Student: Which surface of the target does the binder cover?

Tutor: It covers a helix, the following loop and part of a strand on an archaeal AsnC family transcriptional regulator. Every binding effect and structure we discuss is computed, not measured.

Student: The target sequence is: METVYVLINVESGALEPVMKKIAEMKNVKDVAVVTGAYDILARIEGEYITDVLTSVVRGIRQIEGVTYTETLVVVKL

The starting antibody Fv is: VH: QVQLVQSGAEVKKPGSSVKVSCKASGYNFDQDDIHWVRQAPGQGLEWMGWIDPEFDLPQYNEKFKGRVTITADKSTSTAYMELSSLRSEDTAVYYCARDKHHVFYWGQGTTVTVSS VL: DIQMTQSPSSLSASVGDRVTITCKASQNIGTNVAWYQQKPGKAPKSLISSASTLKSGVPSRFSGSGSGTDFTLTISSLQPEDFATYFCQQHDGYSSTFGQGTKVEIK

Computed backbone of the complex, before any changes:
């Protein structure tokens, strides 16, 4: 099981519609509005990292109103 | 503003390879997929594949499997498409396109002519 | 693969005419359709996204409609600069498919 966190910024006024769309996506396990340099933090889990990156993270970037994403792949030590 | 500038026209012999470049400017290169689409003379548009430039992860149209390689170089904001084992039916204009929220913003096109 | 069947393949019309171009998808794709205009020797230009959203700078005589499998591009009053080929594009999933194109000729 692979885990990815995505930090997301959105256009003014897009917060609620983007949150709703992310929460409906397959493999999204948590989504929260956060303080700091980003607007939203999402936790995504999937069996294969390449599927997570090419489908879920890409899907988030394609949501209208999303202006920037940064993807954090969990490293197991 | 936002621009995709492609490399110049190429004339190639059958059996050779061509590599077309697509330099992006005016936006954050790693945030949007780059697609490659070709158009043979008098024909419609044929999707070849796309790449996620953040992770250098391509997806290909099955028709071109084994002959096409799509890559991205974040340090130069440049995407590349290489087509090998060229045939005369590969004569076409090759476009790169930025996919922003399912809207394509196109480069100017690169004419590739394959002839003996 | 999702097939996009575009019709008609060509049409001739006069300035001021209402022009309608259709695309049919081989499966339900929601509103995941875009429309493009291409003039000879030029790259395609985006007109419509998400089946009905008019892109900035595109004249209001262009409109798009449809959902599911049946989609329409309409030019309400054809102008001389609208002589071009028009393509629909689906973007449902990981791949993309274009319609065959519709050439609009001015009588």
């Amino acid at each position: 099981m692979e885990t990815v966190y995505v930090l997301i910024n959105v256009e003014s006024g897009a917060l609620e519609p983007v949150m709703k769309k992310i929460a409906e996506m397959k493999n999204v396990k948590d989504v929260a509005v956060v303080t700091g340099a980003y607007d939203i933090l999402a936790r995504i889990e999937g069996e294969y990292i390449t599927d997570v990156l090419t489908s879920v993270v890409r899907g988030i970037r394609q949501i209208e109103g999303v202006t920037y994403t940064e993807t954090l792949v969990v490293v197991k030590l | 503003q936002v621009q995709l500038v492609q490399s110049g026209a190429e004339v190639k012999k059958p059996g050779s390879s061509v590599k077309v470049s697509c330099k992006a400017s005016g936006y954050n290169f790693d945030q949007d997929d780059i697609h490659w689409v070709r158009q043979a003379p008098g024909q419609g548009l044929e999707w070849m594949g796309w790449i996620d430039p953040e992770f250098d992860l391509p997806q290909y149209n099955e028709k071109f499997k084994g002959r096409v390689t799509i890559t991205a170089d974040k340090s130069t904001s440049t995407a590349y498409m290489e087509l090998s084992s060229l045939r005369s039916e590969d004569t076409a204009v090759y476009y790169c396109a930025r996919d922003k929220h399912h809207v394509f913003y196109w480069g100017q096109g690169t004419t590739v002519t394959v002839s003996s | 693969d999702i097939q996009m069947t575009q019709s008609p393949s060509s049409l001739s019309a006069s300035v001021g005419d209402r022009v309608t171009i259709t695309c049919k998808a081989s499966q339900n794709i929601g509103t995941n359709v875009a429309w493009y205009q291409q003039k000879p020797g030029k790259a395609p230009k985006s007109l419509i996204s998400s089946a009905s959203t008019l892109k900035s700078g595109v004249p209001s005589r262009f409109s798009g409609s449809g959902s599911g499998t049946d989609f329409t591009l309409t030019i309400s009053s054809l102008q001389p600069e609208d002589f071009a080929t028009y393509f629909c594009q689906q973007h449902d999933g990981y791949s993309s498919t274009f319609g065959q194109g519709t050439k609009v000729e001015i009588k």

How do they meet?

Tutor: Numbering runs sequentially along each chain; H: marks the heavy chain, L: the light, and target residues have no prefix. The helix presents Arg58, which forms salt bridges with H:Asp33 and H:Asp99, and Arg61, which pairs with H:Asp52 and H:Glu54. CDR-H2 also covers Leu53 and Thr71, while CDR-H3 lies against Gln62 and the loop beyond.

Student: What does H:Asp30 to Leu do in CDR-H1?

Tutor: Predicted binding is about the same, so the starting design remains the running best. Aspartate's backbone hydrogen bond to Arg61 gives way to a glancing contact, which suggests that bond contributes little.

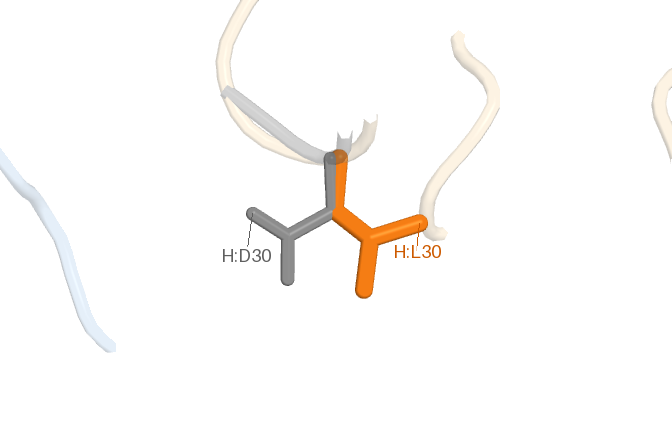
H:Asp30 to Leu, with the old side chain gray and the new orange; target residues, blue in close-ups, are too distant to appear here. These views use one predicted model apiece and draw its polar contacts as dashes; the discussion ignores those that don't recur across predictions.

Student: And H:His101 to Tyr, in CDR-H3?

Tutor: This variant is predicted to bind better and becomes the running best. Histidine hydrogen-bonds to the backbone of Arg61, Ile63 and Val66; tyrosine bonds to that of Gly65 and Val66 instead. It keeps the backbone bond to Gln62 and the packing against Gln62 and Glu64, and adds packing against Ile63. The larger ring probably covers the loop more fully while still offering a polar tip.

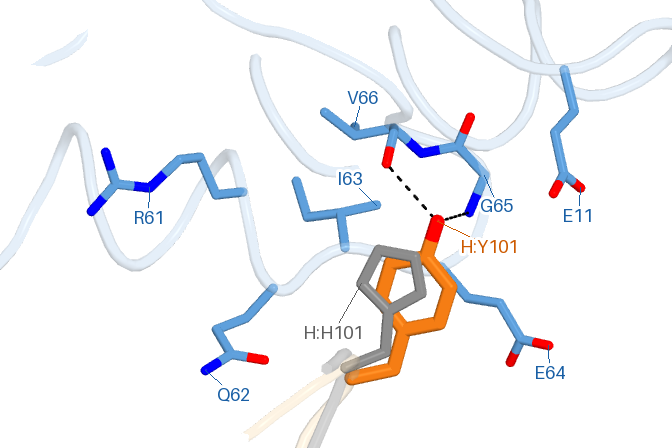
H:His101 to Tyr, beside target residues Arg61 through Val66.

Student: What about its neighbor, H:His102 to Tyr?

Tutor: The complex is predicted to be about as stable, and the running best stands. Either ring rests against Gln62, with a backbone hydrogen bond to it. Elsewhere, L:Gly93 gains a backbone bond to Arg58 while H:Asp99 loses its salt bridge there, possibly an even trade.

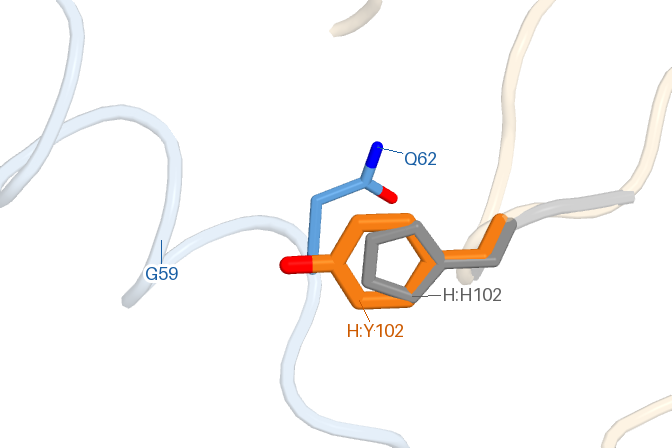
H:His102 to Tyr, with target Gly59 and Gln62.

Student: And H:Lys100 to Tyr, in the same loop?

Tutor: That is predicted to destabilize the complex greatly. Lysine only grazes Gln62 and Val66, and the tyrosine variant has no reliable modelled placement, so contacts cannot explain the loss. Perhaps the ring disturbs the shape of CDR-H3.

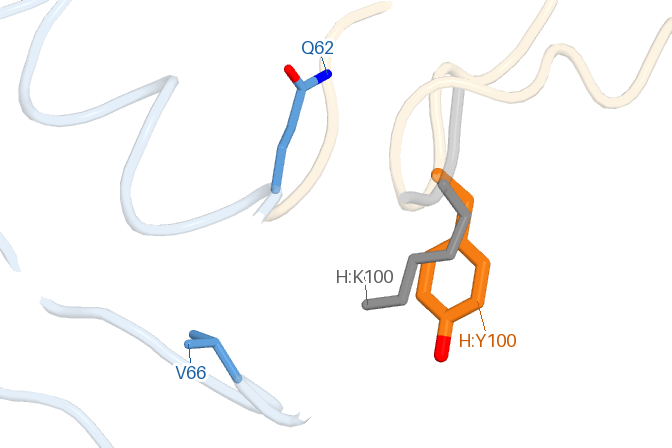
H:Lys100 to Tyr, with target Gln62 and Val66.

Student: How does H:Tyr101 to Arg fare?

Tutor: It is predicted to bind much worse. Arginine still lies against Gln62 and Glu64 and hydrogen-bonds to the backbone of Ile63 and Val66. However, the Ile63 packing and the bonds to Gly65 and Gln62 disappear, as does the H:Asp99 bond to Gln62. A flexible chain seems a poor replacement for a flat ring.

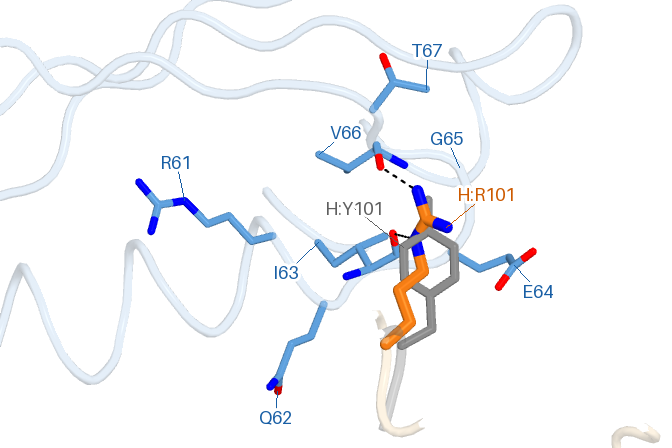
H:Tyr101 to Arg, along target residues Arg61 through Thr67.

Student: What about the opposite charge, H:Tyr101 to Glu?

Tutor: Glutamate is predicted to destabilize the complex severely. Of tyrosine's contacts, only the backbone bond to Gln62 survives; elsewhere, H:Trp50 replaces H:Leu57 against Thr54. A carboxylate cannot donate hydrogen bonds to backbone carbonyls, and nearby Glu64 may repel it.

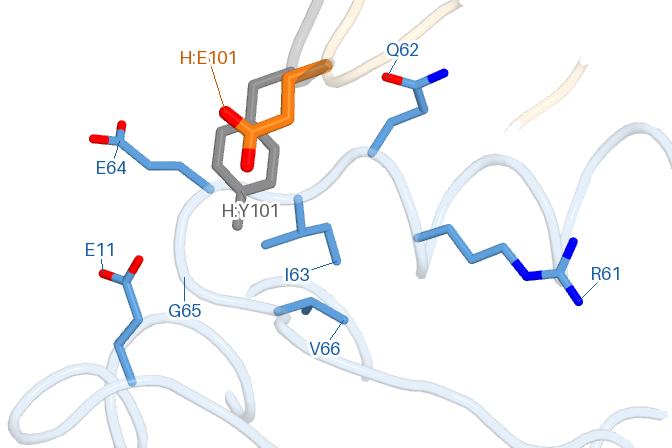
H:Tyr101 to Glu, beside target residues Arg61 through Val66.

Student: H:Tyr101 to Thr keeps a hydroxyl. What happens?

Tutor: This variant, too, is predicted to bind far worse. Threonine retains only the packing against Gln62, and a new hydrogen bond from H:His102 to Gln62 does not compensate. Its hydroxyl presumably sits too close to its own backbone to reach Gly65 and Val66.

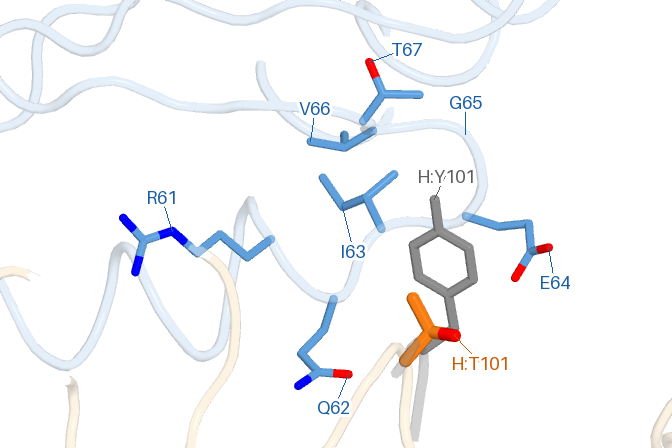
H:Tyr101 to Thr, along target residues Arg61 through Thr67.

Student: And H:Tyr101 to Ser?

Tutor: Serine is predicted to destabilize the complex sharply, so tyrosine stays. It merely brushes Arg61 through Glu64. H:Lys100 picks up a hydrogen bond to the Val66 backbone, but H:His102 loses its backbone bond to Gln62. A hydroxyl without the ring appears insufficient.

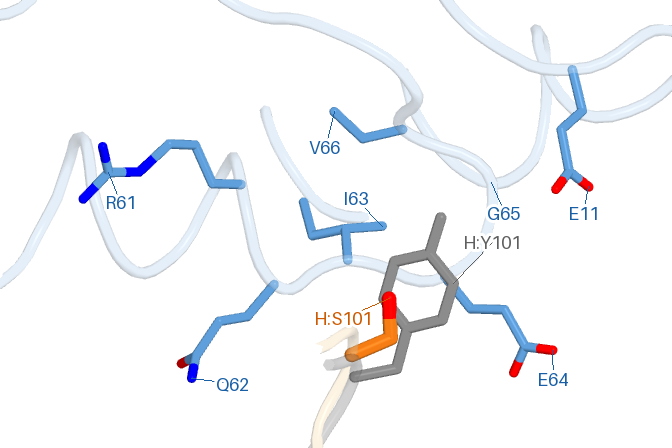
H:Tyr101 to Ser, near target residues Arg61 through Val66.

Student: Moving to CDR-H2, what does H:Leu57 to Pro do?

Tutor: It is predicted to bind worse and is dropped. Leucine nestles against Leu53 and Thr54, whereas proline makes no lasting contact. H:Phe55 gains Val57, but Arg58 loses its packing with H:Asp33 and its salt bridge with H:Asp99. Proline's shorter reach and constrained backbone may both contribute.

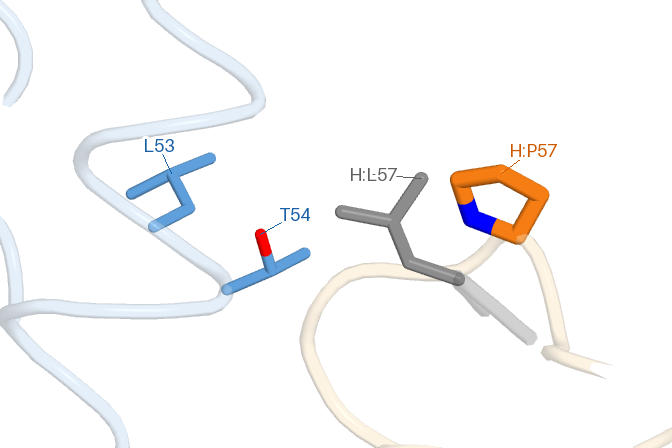
H:Leu57 to Pro, with target Leu53 and Thr54.

Student: What about H:His35 to Ser, in CDR-H1?

Tutor: Predicted binding hardly changes, and the running best keeps histidine. Its faint contact with Arg58 disappears, and Thr54 exchanges H:Leu57 for H:Trp50. That peripheral touch seems dispensable.

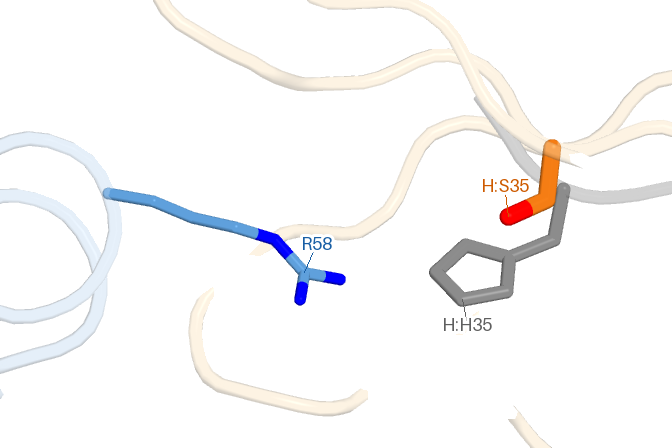
H:His35 to Ser, with target Arg58.

Student: And H:Pro58 to Thr, in CDR-H2?

Tutor: This substitution is predicted to stabilize the complex greatly, and it joins H:Tyr101 in the running best. Neither residue touches the target consistently, so the effect looks indirect. H:Trp50, H:Asp52 and H:Phe55 all gain packing against Val57, while H:Asp33 stops packing against Arg58. Removing proline's constraint may let the loop settle more closely on the helix.

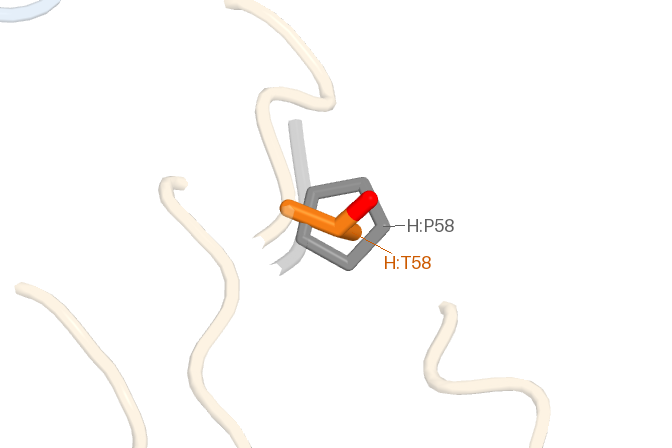
H:Pro58 to Thr, with no target residue near enough to draw.

Student: In CDR-L3, how does L:Gly93 to Leu fare?

Tutor: The variant is predicted to bind better and takes over as the running best. Glycine scarcely reaches Arg58; leucine packs against Ser55, Arg58 and Gly59 and makes a backbone hydrogen bond to Arg58. It plausibly fills space beside Gly59, which has no side chain. H:Asp52 also gains packing and a salt bridge with Arg58, although it and H:Trp50 leave Val57, and H:Leu57 loses a contact with Thr50.

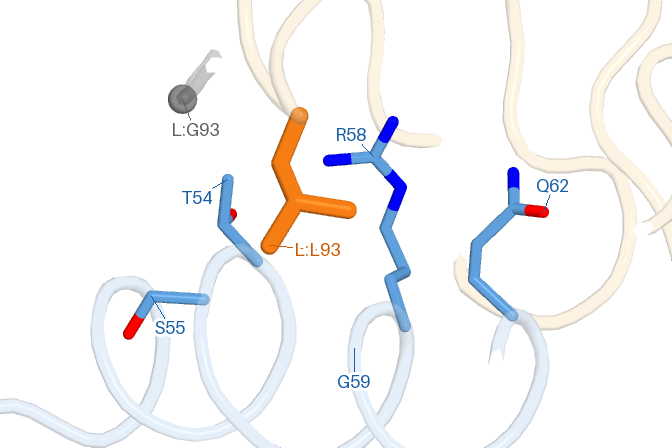
L:Gly93 to Leu, with target Thr54, Ser55, Arg58, Gly59 and Gln62.

Student: On this background, what does H:Tyr101 to Arg do?

Tutor: Again it is predicted to bind much worse. Arginine now keeps the bonds to Gln62 and Val66, but still lacks the Ile63 packing and Gly65 bond. H:Asp99 and H:His102 lose their hydrogen bonds to Gln62, and new packing of H:Leu57 against Leu53 and L:Leu93 against Gln62 does not offset the losses. Tyrosine may also help position its neighbors.

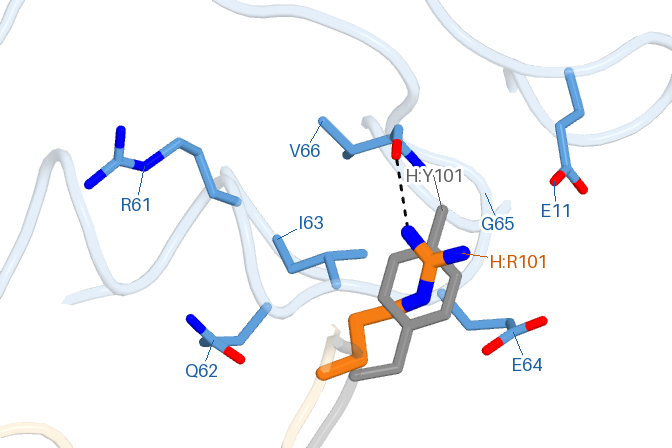
H:Tyr101 to Arg, beside target residues Arg61 through Val66.

Student: What about H:Asn28 to Gln, in CDR-H1?

Tutor: Predicted stability is essentially level, so asparagine stays. The longer glutamine turns a slight touch on Tyr68 into packing, but that extra contact apparently adds little.

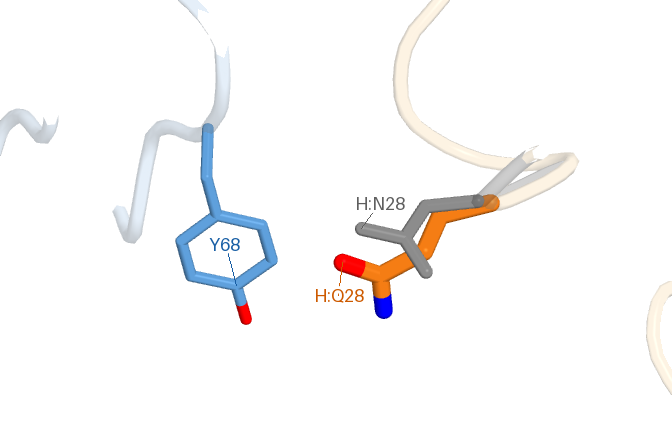
H:Asn28 to Gln, with target Tyr68.

Student: And H:Phe55 to Trp, in CDR-H2?

Tutor: It is predicted to bind about equally well, leaving the running best unchanged. Both rings cover Leu53 and Thr71, but tryptophan gives up Val57. H:Leu57 gains packing against Leu53, while H:Asp52 loses its salt bridge with Arg58. The bigger ring seems to rearrange contacts without net benefit.

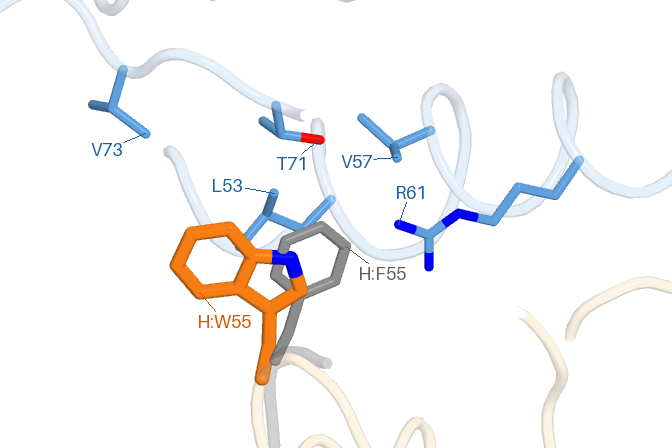
H:Phe55 to Trp, with target Leu53, Val57, Arg61, Thr71 and Val73.

Student: Which design is best overall?

Tutor: The one combining H:His101 to Tyr, H:Pro58 to Thr and L:Gly93 to Leu. It is predicted to bind far better than the start, with a confidently modelled interface.

Its sequence is: VH: QVQLVQSGAEVKKPGSSVKVSCKASGYNFDQDDIHWVRQAPGQGLEWMGWIDPEFDLTQYNEKFKGRVTITADKSTSTAYMELSSLRSEDTAVYYCARDKYHVFYWGQGTTVTVSS VL: DIQMTQSPSSLSASVGDRVTITCKASQNIGTNVAWYQQKPGKAPKSLISSASTLKSGVPSRFSGSGSGTDFTLTISSLQPEDFATYFCQQHDLYSSTFGQGTKVEIK

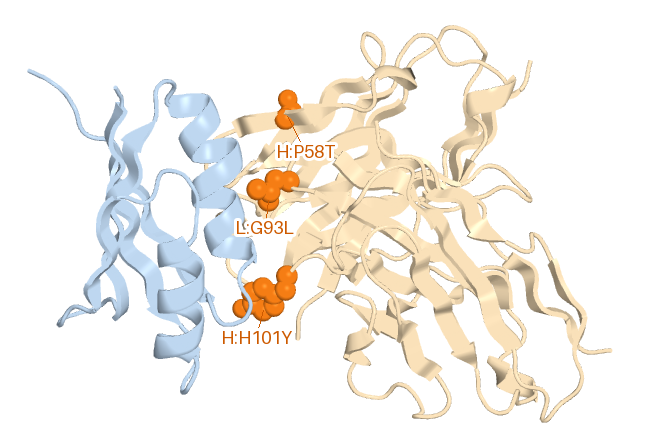
The final complex, target pale blue and binder pale orange, with side chains that differ from the start as orange spheres.

Student: So what does this target want from a binder?

Tutor: The predictions favor tyrosine at H:101, its ring against Gln62 through Glu64 and its polar tip within reach of the loop backbone. They also favor leucine over glycine at L:93, against the helix, and threonine over proline at H:58, probably for loop shape.

The favored design meets Arg58 and Arg61 with acidic side chains at H:33, H:52 and H:54, and holds Gln62 with H:Asp99 and H:His102. Aromatic H:Trp50 and H:Phe55 cover the patch around Leu53, Thr54 and Val57. Most of these positions are not varied here, so their roles are inferred from contacts.

The predictions argue against charged or small residues at H:101, tyrosine at H:100 and proline at H:57, and show no clear reward for larger rings at H:55 or H:102.